Researcher: The target is a START domain-containing protein of the coenzyme Q-binding COQ10 type, from an Actinomycetota bacterium.

Target sequence: MPRFEEEIIIKASADAVYDLIADSRNLQEMLPGFEIKILETGEDYRICDCRLKTEKETFKWTHRENFDPELLSIDYALVEGDWDHFNTWWKIIPAQEECELIFQSEIAPKNNGIMTYLTWPFFKKKMNRLCLGMIQSVKDRLELSYGQSS

Starting minibinder, 92 residues: SSFFSKMFSFNKNPKLRKKLLKRFKKILEASKGLNYRAYRIAKRAMYYFIRASRGRKSRRYIFAAAFYFRRFIRRFRKNNSSSSSKIAKLLQ

Predicted complex (target, then binder):
């Protein structure tokens, strides 16, 4: 099962980090090739159509986003699309004058047998790089903003 | 002093920590019957309290435990039911 976990320390409040990552427009700006369209919005959830374009292929799917700001958690569940498996979530560990942001994903493209096994290391490497860039963008946006204000 | 002060003050006494954890478990069980949202928040606080005793990120995990316990207390203080009185007694 392909698993990705990336973490970073951000010198910002946990609630500020949560507000940034909970806004789909921010995620679209921070993840290259990612497009998101909100289909439905509820009190603590959204249903979104998603597209991720890489150099060689485009992944399309629909997911449900579940929000719990009191627990600083966002979970993404697959509704349908180009994944055989898709569980993704944010975790924020609050700390004094900073927090730890963790992005965790269990994601597998649709199985095409032997070709899936041969391409797995490259898929994993590419997704790790994208995830690292995304959480670094969250850090940069929040820390640059706070630094410029002081 | 209150249960909160004792729980999240640094201490190196394993006997005191074990005693506080037992009391925390009682608070958790009482909150489960009171409000599922409060129970989830208290459960998250206990998770980090237990993790802090394992050493490596103990200061960060103590802070996280306190963070969620304050959120639990906020929900508790907005509720004047008999279940809230039970938890108030456990917090003393």
């Amino acid at each position: 099962m392909p698993r990705f976990e990336e973490e970073i320390i951000i010198k910002a409040s946990a609630d500020a980090v949560y507000d940034l990552i909970a806004d789909s427009r921010n995620l679209q700006e921070m993840l290259p090739g990612f497009e998101i369209k909100i289909l439905e919005t509820g009190e603590d959830y959204r249903i979104c159509d998603c597209r991720l374009k890489t150099e060689k292929e485009t992944f399309k799917w629909t997911h449900r986003e579940n929000f719990d700001p009191e627990l600083l958690s966002i979970d993404y569940a697959l509704v349908e699309g180009d994944w055989d498996h898709f569980n993704t979530w944010w975790k924020i560990i609050p700390a004094q004058e900073e927090c730890e942001l963790i992005f965790q994903s269990e994601i597998a493209p649709k199985n095409n047998g032997i070709m899936t096994y041969l391409t797995w290391p490259f898929f994993k490497k590419k997704m790790n790089r994208l995830c690292l860039g995304m959480i670094q963008s969250v850090k940069d946006r929040l820390e640059l903003s706070y630094g410029q204000s002081s | 002093s209150s249960f909160f002060s004792k729980m999240f003050s640094f201490n190196k006494n394993p006997k005191l920590r074990k005693k506080l954890l037992k009391r925390f478990k009682k608070i958790l069980e009482a909150s489960k019957g009171l409000n599922y949202r409060a129970y989830r928040i208290a459960k998250r606080a206990m998770y980090y309290f237990i993790r802090a005793s394992r050493g490596r990120k103990s200061r960060r995990y103590i802070f996280a435990a306190a963070f969620y316990f304050r959120r639990f207390i906020r929900r508790f203080r907005k509720n004047n039911s008999s279940s809230s009185s039970k938890i108030a007694k456990l917090l003393q």

Where is the site?

Modeller: It spans strands, loops and part of a helix. The target's Leu71, Leu72, Ile93, Pro94 and Ala95 offer nonpolar surface, flanked by acidic Asp15, Asp68, Glu70, Glu98 and Glu100. The binder meets them mainly with helices 3 and 4. None of these binders has been made or assayed, so structures and outcomes alike are predictions.

Researcher: The first trial makes p.Arg37Asp, p.Arg40Leu, p.Phe63Gln and p.Ala64Leu in the binder. Both arginines form salt bridges with target Asp68, while Phe63 and Ala64 touch target Pro94. What happens?

Modeller: A large predicted loss, with no reliable placement of the binder. Removing two positive charges and adding a negative one beside an acidic patch may contribute.

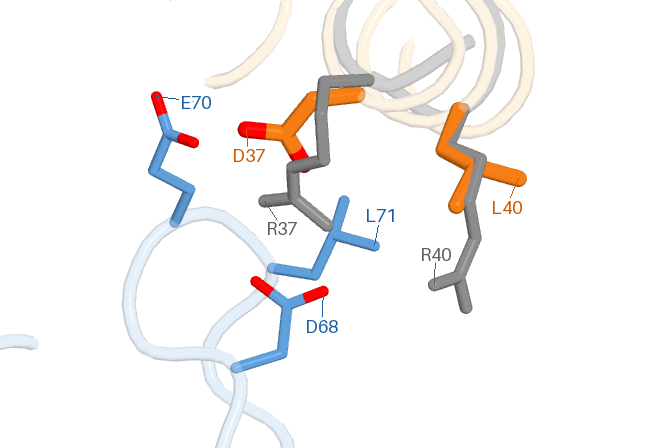
Mutations p.Arg40Leu and p.Arg37Asp are overlaid on the earlier pose near target Asp68, Glu70 and Leu71, with old side chains gray, new ones orange and target residues blue. Here and below, any dashes link polar atoms that lie close in one sampled model; the discussion ignores those that don't recur across predictions.

Researcher: What about p.Arg37His, p.Tyr48Gln, p.Lys57Asn and p.Arg60Lys? Arg37 pairs with target Asp68 and Glu70, Tyr48 touches target Ile93, and Lys57 and Arg60 share target Glu100.

Modeller: This is a far poorer predicted binder, and its position is uncertain. Weaker charge pairing and lost aromatic packing could both matter.

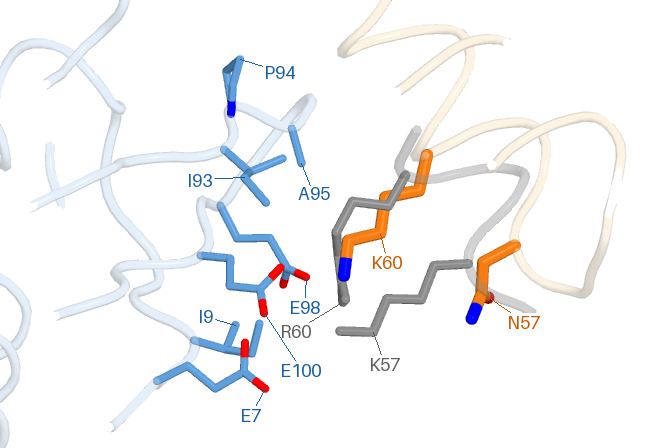
Mutations p.Arg60Lys and p.Lys57Asn are shown with target Ile93, Glu98 and Glu100.

Researcher: Next come p.Arg37Val, p.Arg40Glu, p.Arg60Ala and p.Arg71Leu. Each arginine pairs with a target acid, in Arg71's case Asp15.

Modeller: They are predicted to diminish binding greatly. No dependable complex emerges, plausibly because salt bridges disappear across the whole site.

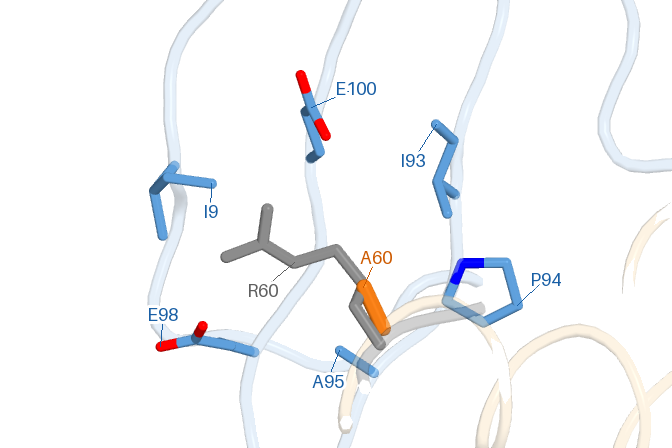
Mutation p.Arg60Ala is overlaid on the earlier pose near target Ile93, Glu98 and Glu100.

Researcher: And p.Arg37Met, p.Ile41Asn, p.Arg60Asn and p.Tyr68Val? Besides the salt-bridging arginines, these replace Ile41, against target Glu70, and Tyr68, against target Leu71 and Pro94.

Modeller: The set is predicted to be strongly deleterious. The new contacts are unclear, but smaller or more polar side chains probably cover the site less well.

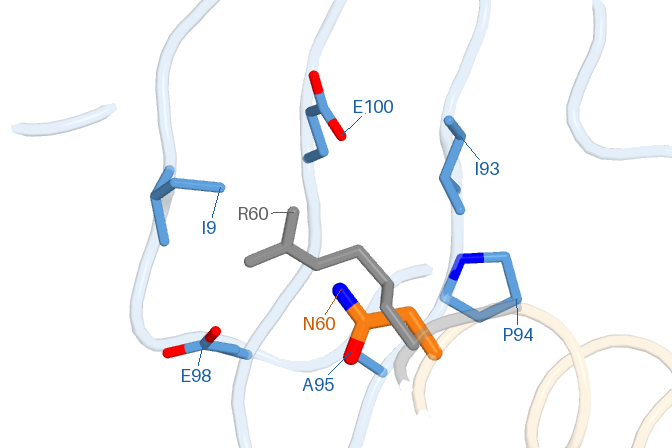
Mutation p.Arg60Asn is overlaid on the earlier pose near target Ile93, Ala95 and Glu98.

Researcher: How do p.Arg44Gln and p.Phe63Tyr fare? Arg44 touches target Leu71 and hydrogen-bonds to its backbone, and Phe63 lies along target Pro94, Ala95 and Gln96.

Modeller: They are predicted to be neutral, so the start remains the best design so far. Tyr63 keeps the ring's contacts. Gln44 still touches target Leu71 without the hydrogen bond, suggesting that bond is dispensable.

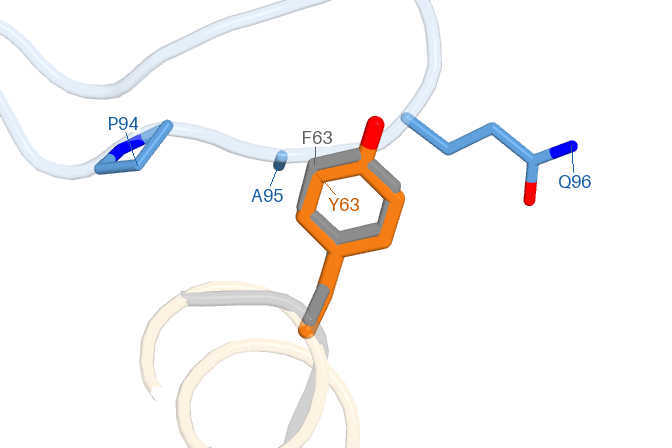
Mutation p.Phe63Tyr is shown with target Pro94, Ala95 and Gln96.

Researcher: What of p.Ile41Tyr and p.Arg44Met, where the old residues touch target Glu70 and Leu71, respectively?

Modeller: The predicted loss is large, leaving no trustworthy arrangement. Since position 44 tolerates glutamine, crowding by the ring at 41 is plausible, though methionine may share the blame.

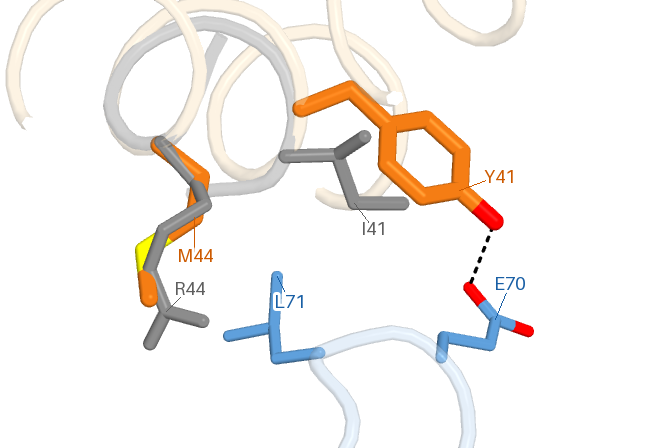
Mutations p.Arg44Met and p.Ile41Tyr appear with target Glu70 and Leu71.

Researcher: Another trial combines p.Arg40Gln, p.Tyr48Lys, p.Phe63Leu and p.Tyr68Gln. Arg40 pairs with target Asp68, and the rings cover target Leu71, Ile93 and Pro94.

Modeller: It gives a much poorer predicted binder that cannot be placed reliably. Losing three aromatic rings together probably strips away too much packing.

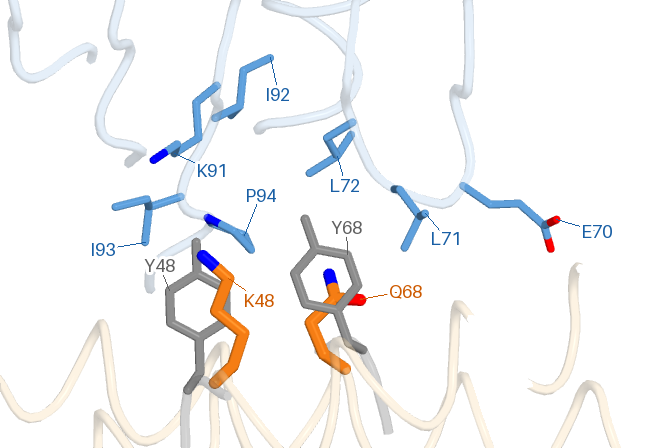
Mutations p.Tyr68Gln and p.Tyr48Lys are overlaid on the earlier pose near target Leu71, Ile93 and Pro94.

Researcher: Consider p.Phe4Leu, p.Lys57Arg, p.Phe63Tyr and p.Tyr68Phe. Phe4, in helix 1, has no lasting target contact, and loop residue Lys57 pairs with target Glu100. Phe63 and Tyr68 touch target Pro94, with Tyr68 also hydrogen-bonding to the target's Leu71 backbone.

Modeller: Together they are predicted to boost binding, and all four enter the best design so far. Phe68 gives up the hydrogen bond but touches target Leu72 as well as Leu71 and Pro94. Arg57 and Tyr63 keep their partners, and Leu4 stays off the interface. Phenylalanine may suit that nonpolar patch better, although its effect is not isolated.

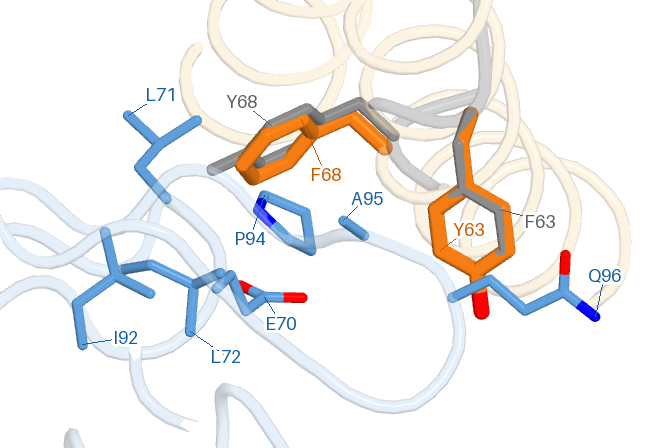
Mutations p.Tyr68Phe and p.Phe63Tyr appear with target Leu71, Leu72, Pro94 and Gln96.

Researcher: From there, what about p.Ile41Gln, p.Arg60Lys, p.Tyr63Phe and p.Arg75Glu? The old residues' target partners include Leu71, Glu98, Pro94 and Glu70, respectively.

Modeller: A large predicted loss follows, with the interface unresolved. Glu75 might repel target Glu70, which arginine attracts, and glutamine may pack less well at 41.

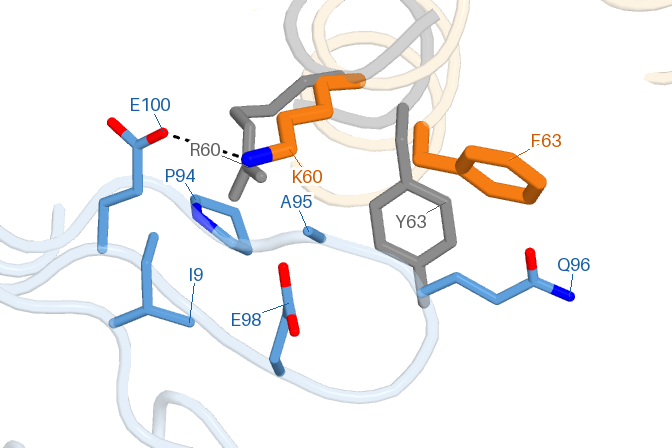
Mutations p.Arg60Lys and p.Tyr63Phe are shown with target Pro94, Gln96 and Glu98.

Researcher: And p.Tyr48Trp with p.Ala64Met? Tyr48 rests against target Ile93, and Ala64 against target Pro94.

Modeller: The pair is predicted to diminish binding sharply. There are no dependable contacts to inspect, but both side chains grow and may hold the surfaces apart.

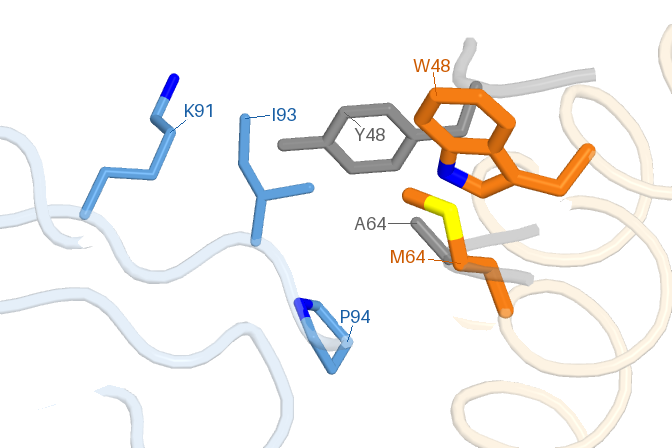
Mutations p.Ala64Met and p.Tyr48Trp appear with target Lys91, Ile93 and Pro94.

Researcher: Next are p.Arg44Gln and p.Arg60Phe. Arg44 hydrogen-bonds to the target's Leu71 backbone, and Arg60 pairs with target Glu98.

Modeller: This is a predicted gain, and both mutations join the best design so far. Phe60 lies against target Ile9, Ile93, Ala95 and Glu100. Gln44 keeps only the packing against target Leu71, and binder Arg40 loses its salt bridge to target Asp68. The ring's nonpolar contacts probably outweigh the lost polar ones. The earlier neutral trial containing p.Arg44Gln supports that reading without proving it.

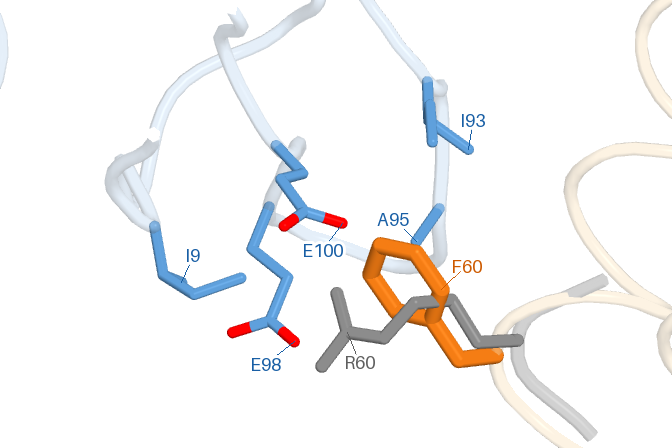
Mutation p.Arg60Phe is shown with target Ile9, Ile93, Ala95, Glu98 and Glu100.

Researcher: What do p.Arg37Asp and p.Phe67Leu do? Arg37 pairs with target Asp68 and Glu70, while Phe67 covers target Leu72 and Pro94.

Modeller: They are predicted to be highly deleterious, and the binding geometry is uncertain. Charge repulsion at 37, reduced coverage at 67, or both could explain it.

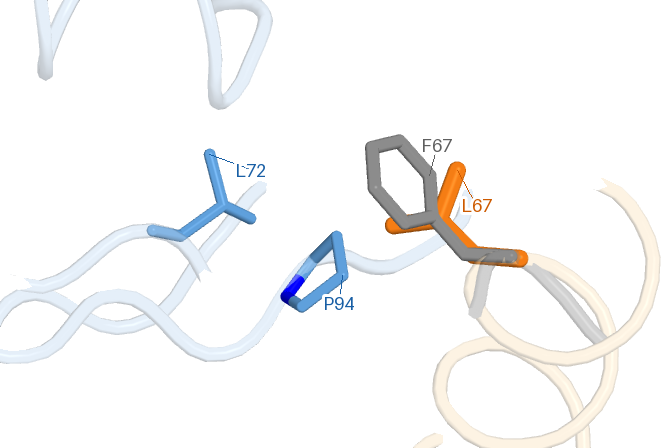
Mutation p.Phe67Leu is overlaid on the earlier pose near target Leu72 and Pro94.

Researcher: Suppose those same residues, with the same contacts, undergo p.Arg37Tyr and p.Phe67Tyr.

Modeller: That makes a poorer predicted binder. Tyr37 hydrogen-bonds to target Asp68, Tyr67 keeps its packing and hydrogen-bonds to target Asp15, and binder Arg40 regains its salt bridge. The contacts do not readily explain the loss, though the new bonds may not repay the cost of taking polar groups out of water.

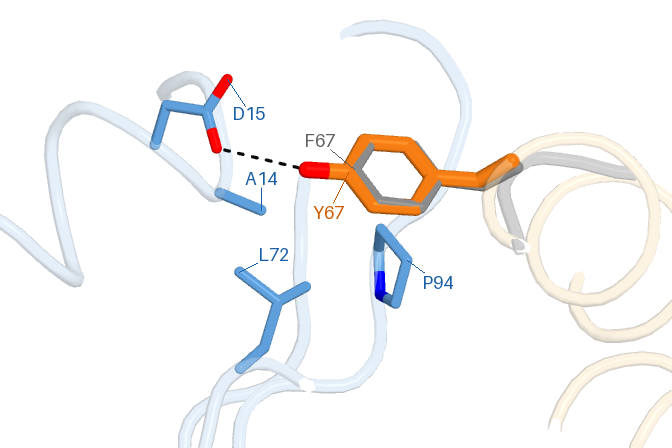
Mutation p.Phe67Tyr appears with target Ala14, Asp15, Leu72 and Pro94.

Researcher: How about p.Arg37Gln, p.Gln44Val, p.Tyr63Glu and p.Arg75Asn? Both arginines pair with target Glu70, Gln44 touches target Leu71, and Tyr63 meets target Ala95 and Gln96.

Modeller: Predicted binding is essentially unchanged, and these are not carried forward. Gln37 only grazes the target and Asn75 makes no lasting contact. Val44 and Glu63 preserve the packing, with Glu63 hydrogen-bonding to the target's Gln96 backbone. Elsewhere, Arg40 regains target Asp68 and Ile41 reaches target Leu71, while Phe60 leaves target Ile9. The two replaced arginines seem dispensable here, perhaps because other contacts compensate.

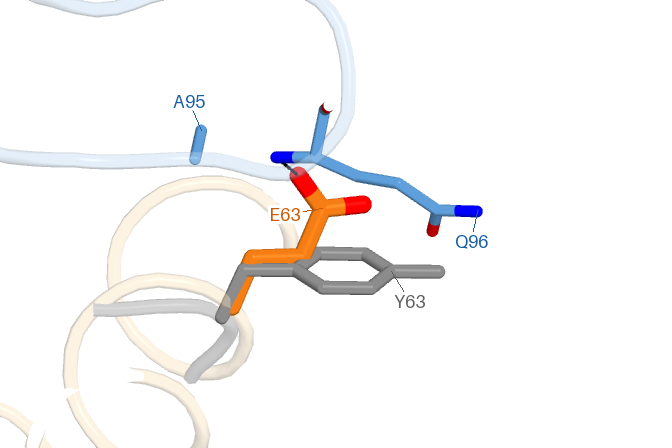
Mutation p.Tyr63Glu is shown with target Ala95 and Gln96.

Researcher: Take p.Ile41Val, p.Phe60Ile, p.Phe67Trp and p.Arg71Met. Ile41 touches target Glu70, and the rings cover target Ile93 and Leu72, among others. Arg71 bonds to target Asp15 and the backbone of target Pro69 and Glu70.

Modeller: The result is a large predicted loss. Val41 and Ile60 scarcely reach the target, Trp67 trades target Leu72 for Ala14, and Met71 merely rests against target Glu70. Looser packing and lost polar bonds probably both contribute.

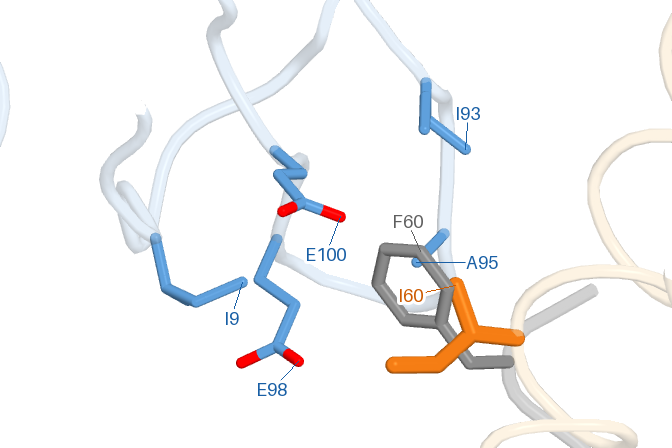
Mutation p.Phe60Ile appears with target Ile9, Ile93 and Ala95.

Researcher: And p.Arg37Phe, p.Arg40Ser, p.Phe68Tyr and p.Arg75Tyr? Arg37 and Arg75 pair with target Glu70, while Arg40 and Phe68 touch target Leu71.

Modeller: These are predicted to diminish binding severely, with no credible placement. One possibility is that losing Arg37 and Arg75 matters more when Arg40 cannot compensate.

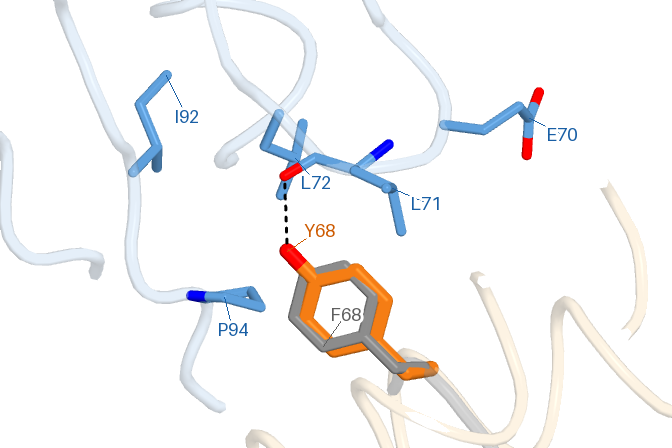
Mutation p.Phe68Tyr is shown with target Leu71, Leu72 and Pro94.

Researcher: Which design is best overall?

Modeller: The one carrying p.Phe4Leu, p.Arg44Gln, p.Lys57Arg, p.Arg60Phe, p.Phe63Tyr and p.Tyr68Phe. It is a better predicted binder than the start, with a confidently modelled interface.

Its sequence: SSFLSKMFSFNKNPKLRKKLLKRFKKILEASKGLNYRAYRIAKQAMYYFIRASRGRRSRFYIYAAAFFFRRFIRRFRKNNSSSSSKIAKLLQ

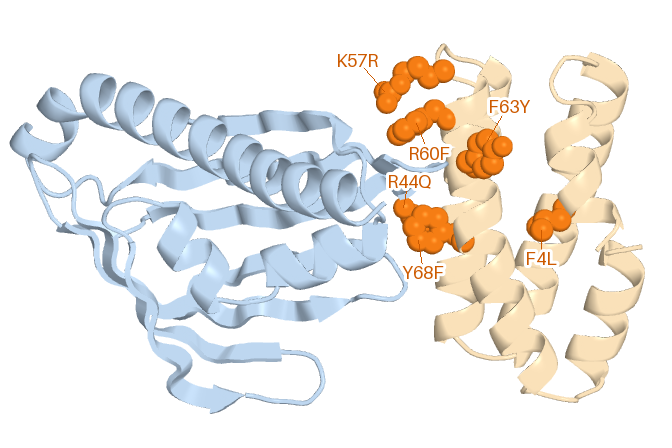
The whole final complex shows the target in pale blue, the binder in pale orange and side chains that differ from the start as orange spheres.

Researcher: What does this target want from a binder?

Modeller: The predictions favor a nonpolar face on helix 4, with Phe60 over target Ile9, Ile93 and Ala95, and Phe67 and Phe68 over target Leu72 and Pro94. Small Ala64 sits against target Pro94 with a backbone hydrogen bond, Tyr48 and Tyr61 cover target Ile93, and Ile41 meets target Glu70.

Around that face, they favor positive charge: Arg71 at target Asp15, Arg57 at target Glu100, and some arginine among binder positions 37, 40 and 75. Binder positions 44 and 63 look more permissive, accepting glutamine or valine, and tyrosine or glutamate, respectively.

They disfavor acids facing target Asp68 and Glu70, short side chains at binder position 60, replacing Ile41 or Phe67, and enlarging 48 and 64 together. Because the mutations come in groups, each single-position preference remains an inference.